# Editing a nanobody against a cupin mannose-6-phosphate isomerase

The target is a cupin-superfamily mannose-6-phosphate isomerase from Thiohalomonas denitrificans.

Target sequence: MRTYTIMPENGFHVLGKSDRSEAATMVLEAGETTGGADNRHSGSDQWLYVLQGSGEATVGDASVGLTPGMLLLIEAGETHQVSASPDGPLQTLNFYAPPAY

Starting nanobody, numbered sequentially along the chain: QVQLVESGGGLVQSGDSLRLSCTASGRTYSIVIMGWYRQAPGKRRELVADIFTDGDTDYADSVKGRFTISRDNTKDTVYLQMNSLKPEDTAVYYCNAEDGFFEKDYWGKGTQVTVSS

The predicted pose of the binder on its target:
Amino acid sequence: MRTYTIMPENGFHVLGKSDRSEAATMVLEAGETTGGADNRHSGSDQWLYVLQGSGEATVGDASVGLTPGMLLLIEAGETHQVSASPDGPLQTLNFYAPPAY
Amino acid sequence: QVQLVESGGGLVQSGDSLRLSCTASGRTYSIVIMGWYRQAPGKRRELVADIFTDGDTDYADSVKGRFTISRDNTKDTVYLQMNSLKPEDTAVYYCNAEDGFFEKDYWGKGTQVTVSS
Repeated sequence: MRTYTIMPENGFHVLGKSDRSEAATMVLEAGETTGGADNRHSGSDQWLYVLQGSGEATVGDASVGLTPGMLLLIEAGETHQVSASPDGPLQTLNFYAPPAY
Repeated sequence: QVQLVESGGGLVQSGDSLRLSCTASGRTYSIVIMGWYRQAPGKRRELVADIFTDGDTDYADSVKGRFTISRDNTKDTVYLQMNSLKPEDTAVYYCNAEDGFFEKDYWGKGTQVTVSS
């Protein structure tokens, strides 16, 4: 059994993984945006849970506003981009199945 | 945001060894994968070896048992130990780093490795 205390820090940090899944934190500073519109994980689903803050996710052609408690599934091969609100940081907890990193 | 500088390339004879190194600088704390790719004249760039944050590794079939990738996280440096080199290993070797935050790759300028018969 392994346990992890979630202490979100700016950037992307892998917490741990098994053969089947991987956990990471991702914190965007206010107004910050991940990658480009063509970003994707060709082999892994990504579950993104919003811990704190607000922002927006674009997956394929669809967009959704992000708020605390929201859980977003980004399926393998889907393009995506995540942005934090200019008002403050967006803190997320992410799971990949299978591991992406 | 991240710069990669390779070193250790050169001209060697078949059967010789070389050790490549690549040091990352800049905003490196979101780098989750480092690795080596190579491109021979007239061919596509191909994966040689990857190393993940947890120390897991991947190798191309053509280099398994001959090449070893390793990583020193305290110096943001990745190494490729290349043993039993063959003429078909001749290529420009590129360091690669994948950033989990921006979900993009960074590339070095490459270092030439030439293996003569």

All structures and binding outcomes here are predictions, with no experimental measurements behind them.

## Trial 1: p.Tyr29Asn, p.Glu98Phe and p.Phe102Thr

With p.Tyr29Asn in CDR1 and p.Glu98Phe and p.Phe102Thr in CDR3, the nanobody is a better predicted binder and becomes the working design. The starting sequence has no reliable placement on the target, whereas this one does. The binder's Asn29 hydrogen-bonds to the backbone of target Asn10, its Phe98 rests against target Tyr101, and its Thr102 grazes target Gly35 and Asn39. A polar anchor and an aromatic partner are both plausible gains, but their effects cannot be separated.

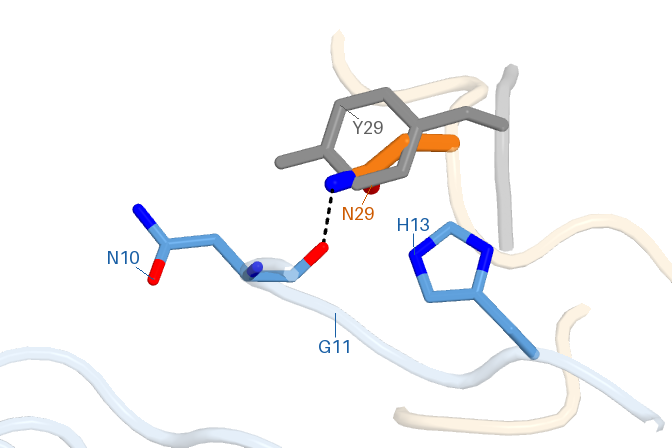
The p.Tyr29Asn edit, old side chain in gray and new in orange, with target Asn10, Gly11 and His13 in blue. The close-ups each come from a single predicted structure, whose polar contacts are dashed; only those that persist from model to model count as bonds in the text.

## Trial 2: p.Phe52Tyr, p.Gly100Asp and p.Phe101Leu

Combining p.Phe52Tyr in CDR2 with p.Gly100Asp and p.Phe101Leu in CDR3 ranks far worse. In the working design, binder Phe52 leans on target Tyr101, and binder Phe101 covers target Gly11, Phe12, Met26, Leu28, Glu32 and Thr34. Binder Gly100 just brushes target Phe12 and Tyr101, so aspartate there could force a charge between aromatic rings. The variant has no dependable binding geometry in which to check that idea.

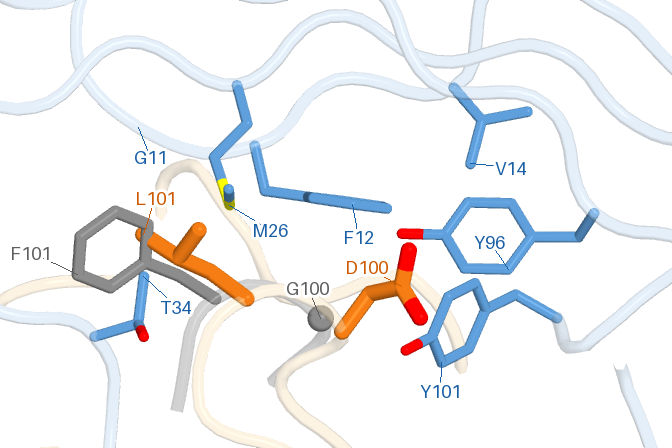
The p.Phe101Leu and p.Gly100Asp edits, overlaid on the earlier design's pose, with target Phe12, Met26, Thr34 and Tyr101.

## Trial 3: p.Phe52Ile

On its own, p.Phe52Ile makes a much poorer predicted binder, and the complex becomes uncertain. Isoleucine is hydrophobic but lacks the flat face that this CDR2 position presents to target Tyr101. With the neighboring residues unchanged, that shape seems to matter.

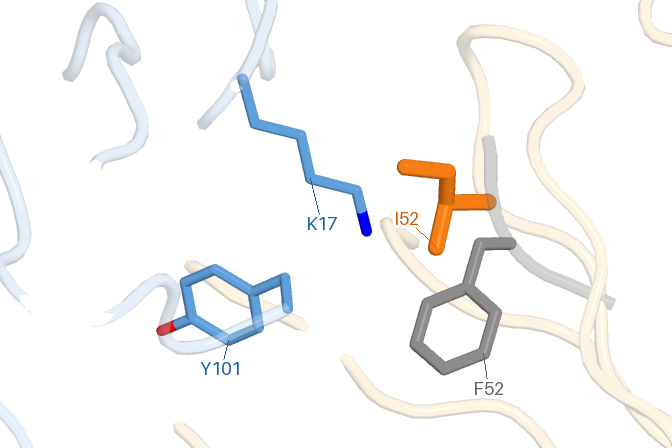
The p.Phe52Ile edit with target Lys17 and Tyr101.

## Trial 4: p.Ser30Met

The CDR1 edit p.Ser30Met underperforms in silico. Binder Ser30 sits against target Phe12, a strand residue, and hydrogen-bonds to its backbone. Methionine is longer and has no hydroxyl, and the nanobody is no longer placed with confidence. This spot may suit a compact side chain.

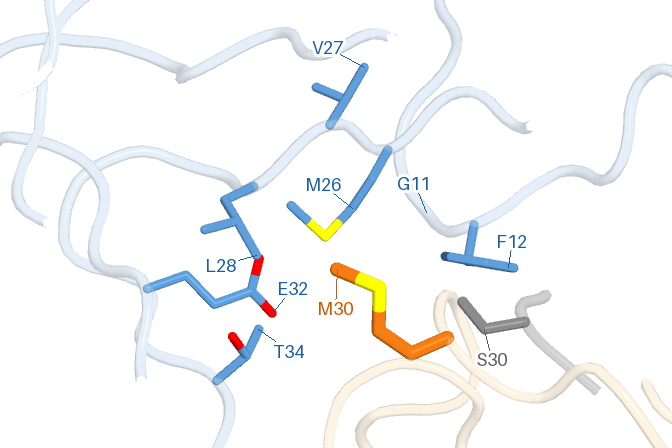
The p.Ser30Met edit with target Gly11, Phe12, Met26 and Leu28.

## Trial 5: p.Ser30Pro, p.Asp56Gln and p.Glu103Asp

Predicted affinity decreases sharply with p.Ser30Pro, p.Asp56Gln and p.Glu103Asp, one edit in each CDR, and no convincing complex remains. Proline removes the binder's Ser30 hydroxyl and constrains the loop, while glutamine removes a negative charge near target Lys17. Binder Glu103 lies against target Asn39 and hydrogen-bonds to target His41 and His80, which the shorter aspartate may struggle to reach. Any of these changes could be responsible.

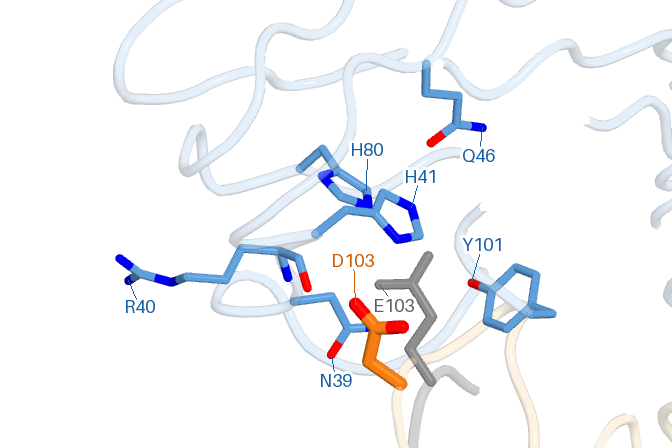
The p.Glu103Asp edit, overlaid on the earlier design's pose, with target Asn39, His41 and His80.

## Trial 6: p.Ser30Thr and p.Phe52Leu

The pair p.Ser30Thr and p.Phe52Leu comes out far behind in the prediction, without a settled position on the target. Threonine keeps the CDR1 hydroxyl but adds a methyl beside target Phe12. Leucine removes the CDR2 ring that meets target Tyr101. Since isoleucine alone is costly at that position, leucine might explain the result without any harm from threonine.

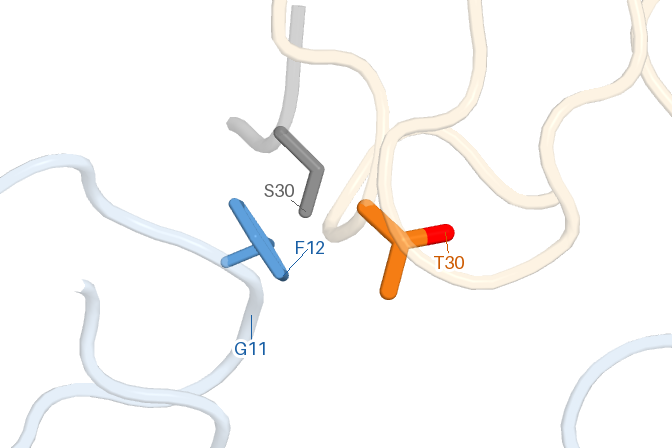
The p.Ser30Thr edit with target Gly11 and Phe12.

## Trial 7: p.Asp56Tyr

With p.Asp56Tyr in CDR2, the design ranks far worse and its placement becomes unreliable. Binder Asp56 makes only glancing contact with target Lys17, which hardly explains so large a drop. Losing charge attraction to the lysine, or adding a bulky ring, may play a part.

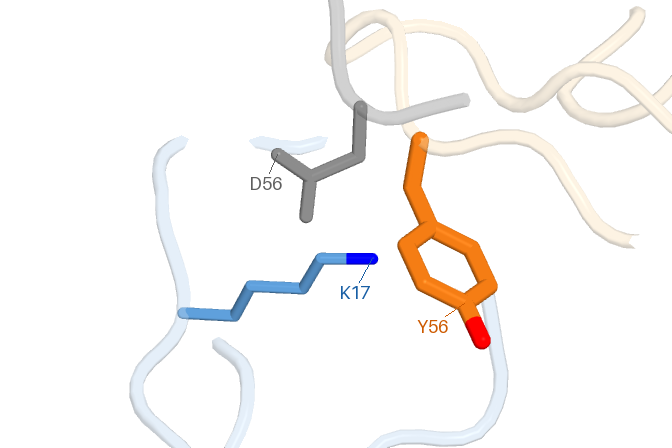
The p.Asp56Tyr edit with target Lys17.

## Trial 8: p.Phe52Ile, p.Gly100Ala and p.Phe101Gln

Together, p.Phe52Ile, p.Gly100Ala and p.Phe101Gln leave predicted affinity about unchanged, and the working design stays. Binder Ile52 only skims target Lys17 and Tyr101, but binder Ala100 now nestles against target Phe12 and Tyr101. Binder Gln101 gives up most of the phenylalanine's contacts, keeping target Leu28 and hydrogen-bonding to target Glu32. Binder Val32 loses touch with target Val14.

The CDR3 edits apparently offset an isoleucine that is damaging alone, perhaps because alanine supplies replacement packing on target Tyr101.

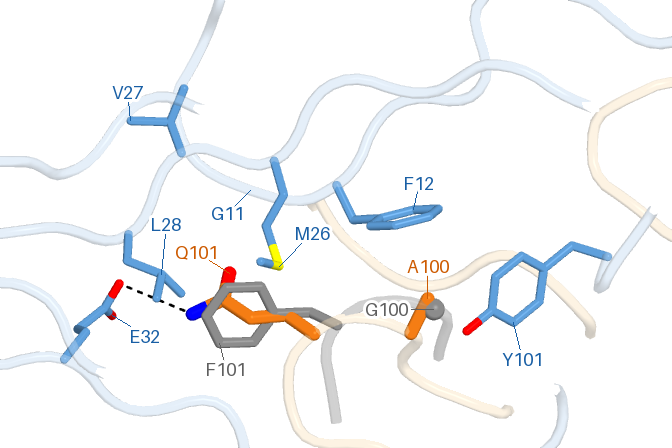
The p.Phe101Gln and p.Gly100Ala edits with target Phe12, Leu28, Glu32 and Tyr101.

## Trial 9: p.Phe101Ile

The single CDR3 edit p.Phe101Ile outperforms the working design in silico and replaces it. Isoleucine keeps the contacts with target Gly11, Phe12, Met26, Leu28 and Thr34, dropping the one with Glu32. Backbone-to-backbone hydrogen bonds appear between binder Ile101 and target Gly35, and between binder Asn29 and target Phe12, although binder Val32 parts from target Val14. The smaller side chain may cover this largely hydrophobic patch while letting the backbones approach more closely.

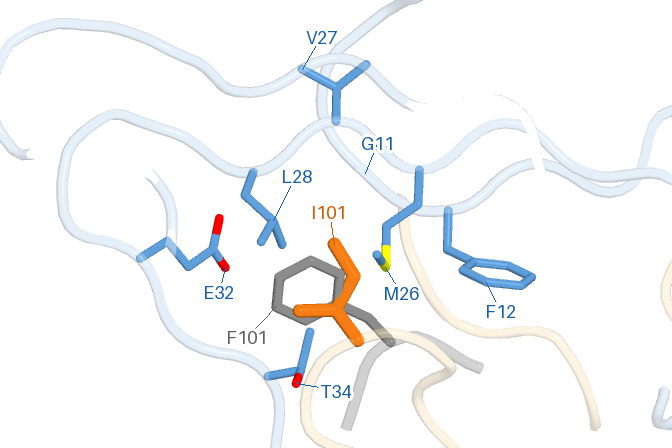
The p.Phe101Ile edit with target Gly11, Phe12, Met26, Leu28 and Thr34.

## Trial 10: p.Phe52His

With p.Phe52His in CDR2, the design ranks about the same, so the edit is not kept. Histidine preserves the packing against target Tyr101 and adds a hydrogen bond to that residue's backbone. A modest, flat ring seems sufficient, and the new bond may merely repay the cost of taking a polar group out of water.

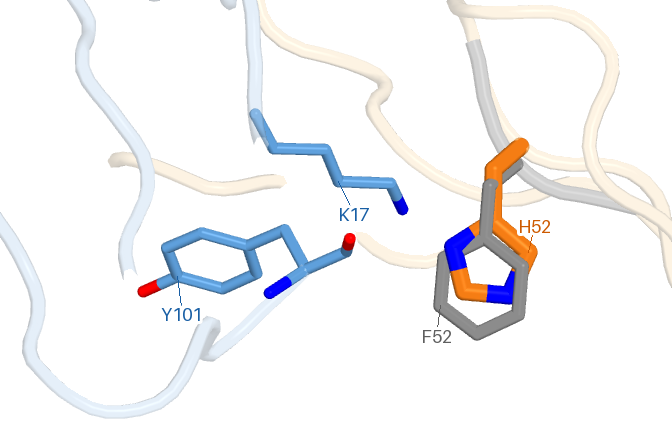
The p.Phe52His edit with target Lys17 and Tyr101.

## Trial 11: p.Ser30Ile, p.Thr53Ile and p.Ile101Gly

The combination of p.Ser30Ile, p.Thr53Ile and p.Ile101Gly is a far poorer predicted binder, with no trustworthy docked arrangement. Glycine strips away the CDR3 side chain covering target Phe12, Met26 and Leu28, and may loosen the loop. The isoleucines replace the binder's Ser30 beside target Gly11 and Phe12 and its Thr53 at the edge of target Val14. The emptied hydrophobic patch is a likely contributor, though its effect is not isolated.

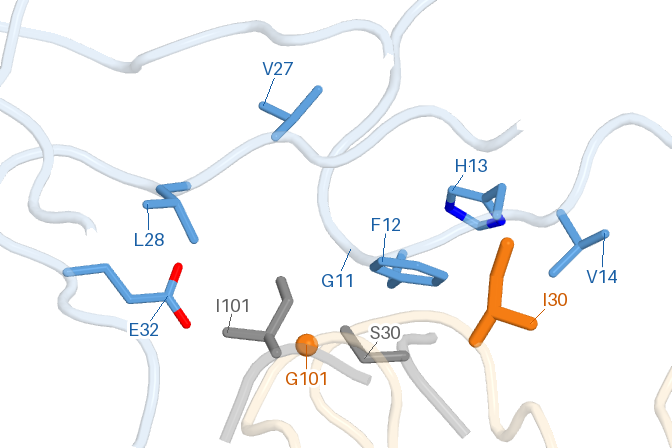
The p.Ile101Gly and p.Ser30Ile edits, overlaid on the earlier design's pose, with target Gly11, Phe12 and Leu28.

## Trial 12: p.Asn29Asp, p.Ser30Arg and p.Phe52Trp

Predicted affinity decreases steeply with p.Asn29Asp, p.Ser30Arg and p.Phe52Trp. Binder Asp29 keeps its backbone bond with target Phe12 but loses the bond to the backbone of target Asn10, possibly because a carboxylate cannot donate as an amide does. Binder Arg30 trades serine's hydrogen bond for a salt bridge with target Glu32, and binder Trp52 lies across target Ala100 and Tyr101.

Elsewhere, binder Arg27 pairs with target Glu29, and binder Thr53 presses on target Val14. With these gains, the contacts do not readily explain the size of the decline.

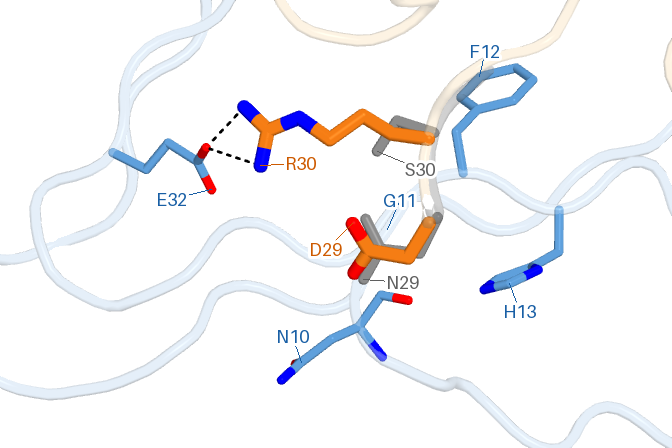
The p.Asn29Asp and p.Ser30Arg edits with target Asn10, Gly11, Phe12 and Glu32.

## Trial 13: p.Ser30Tyr and p.Asp54Glu

A variant carrying p.Ser30Tyr and p.Asp54Glu underperforms badly in silico and cannot be placed reliably. Tyrosine brings a large ring to where serine meets target Gly11 and Phe12. In CDR2, binder Asp54 forms a salt bridge with target Lys17, and glutamate keeps the charge but extends its reach. Either crowding or a misaligned ion pair could be at fault.

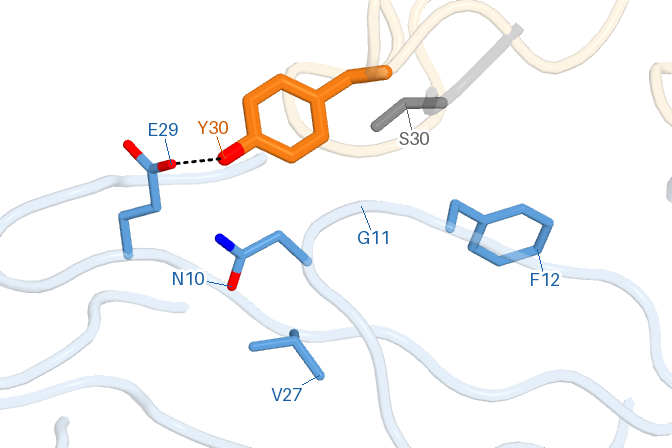
The p.Ser30Tyr edit with target Asn10, Gly11 and Phe12.

## Trial 14: p.Val32Phe, p.Asp54Glu and p.Asp105Glu

The edits p.Val32Phe, p.Asp54Glu and p.Asp105Glu put the design well behind in the prediction, again with no clear complex. Binder Val32, in CDR1, fits against target Phe12 and Tyr101, where phenylalanine may be too large. Binder Asp105, in CDR3, has no consistent target contact to lose. Lengthening binder Asp54 opposite target Lys17 is common to this trial and the previous one, making it a suspect, though it is not tested alone.

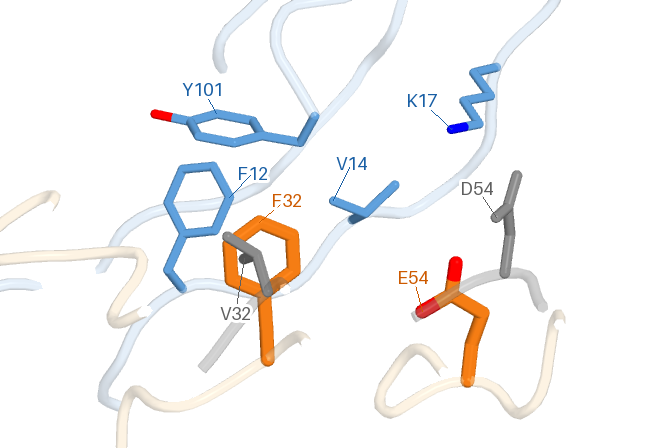
The p.Val32Phe and p.Asp54Glu edits with target Phe12, Val14, Lys17 and Tyr101.

## Trial 15: p.Thr53Ser and p.Asp99Ser

With p.Thr53Ser in CDR2 and p.Asp99Ser in CDR3, predicted affinity increases, and both edits join the working design. Binder position 53 still only brushes target Val14, and position 99 has no lasting contact before or after.

The differences appear elsewhere. Binder Arg27 gains hydrogen bonds to target Asn10 and the backbone of target Val27, and settles against target Glu29. Binder Ser30 loses its hold on target Phe12, and binder Asp56 loses a salt bridge with target Lys17. The serines may let the loops shift, but the contacts do not show which edit helps or how.

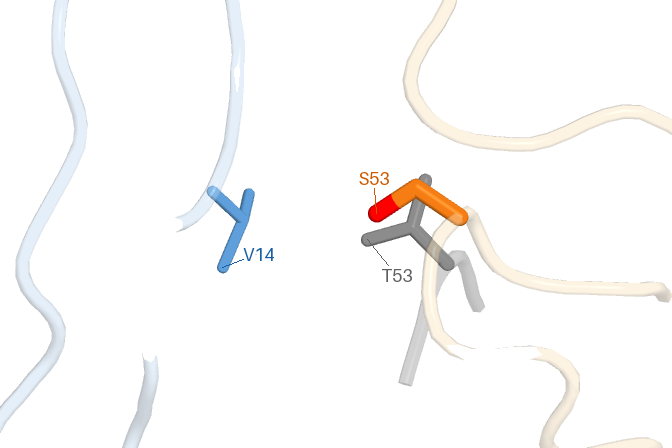
The p.Thr53Ser edit with target Val14.

## Trial 16: p.Phe98Leu and p.Glu103His

The CDR3 pair p.Phe98Leu and p.Glu103His ranks far worse, leaving the binding geometry unresolved. Leucine removes a ring that rests on target Tyr101. Histidine replaces a glutamate that lies along target Asn39, His41 and His80, bonding to the asparagine through its backbone and also hydrogen-bonding to the histidines. A carboxylate probably suits those partners better than another imidazole, though either edit could account for the drop.

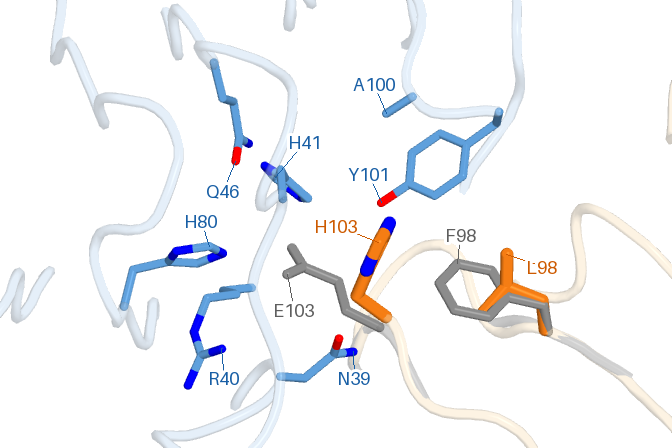
The p.Glu103His and p.Phe98Leu edits, overlaid on the earlier design's pose, with target Asn39, His41, His80 and Tyr101.

## The resulting nanobody

The best design comes from trial 15 and carries p.Tyr29Asn, p.Thr53Ser, p.Glu98Phe, p.Asp99Ser, p.Phe101Ile and p.Phe102Thr. It is a far better predicted binder than the start, and its interface is modelled with moderate confidence.

Final sequence: QVQLVESGGGLVQSGDSLRLSCTASGRTNSIVIMGWYRQAPGKRRELVADIFSDGDTDYADSVKGRFTISRDNTKDTVYLQMNSLKPEDTAVYYCNAFSGITEKDYWGKGTQVTVSS

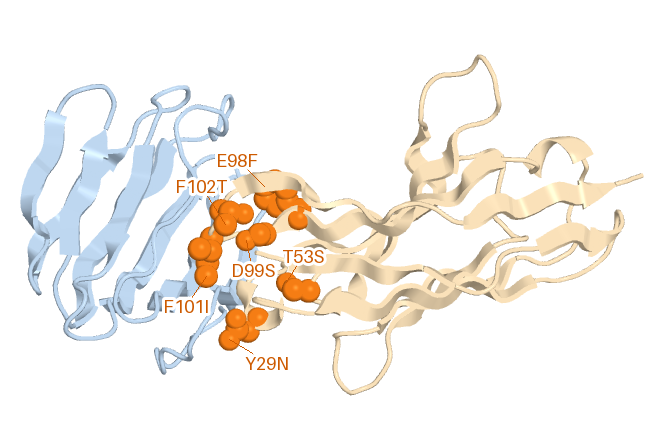
The whole final complex, with the target in pale blue, the binder in pale orange and side chains that differ from the start as orange spheres.

## What this target wants from a binder

The predictions favor an interface carried by CDR1 and CDR3. At binder position 101, they prefer isoleucine to phenylalanine for the patch formed by target Gly11, Phe12, Met26, Leu28 and Thr34. They also favor keeping the binder's aromatic Phe98 against target Tyr101 and its compact Val32 against target Phe12 and Tyr101.

Polar residues complete the modelled interface. Binder Asn29 bonds to the target backbone at Asn10 and Phe12. Binder Arg27 supplies a long, positive side chain for target Glu29 and Glu32, and binder Glu103 offers a carboxylate to target His41 and His80. Support for these choices, as for binder Phe98 and Val32, comes from contacts and combined edits.

The predictions argue against enlarging binder Ser30, putting tyrosine at binder position 56, or replacing the ring at binder position 52 with isoleucine alone, although histidine is tolerated there. More tentatively, they discourage lengthening binder Asp54, putting a charge at binder position 100, or cutting binder position 101 down to glycine.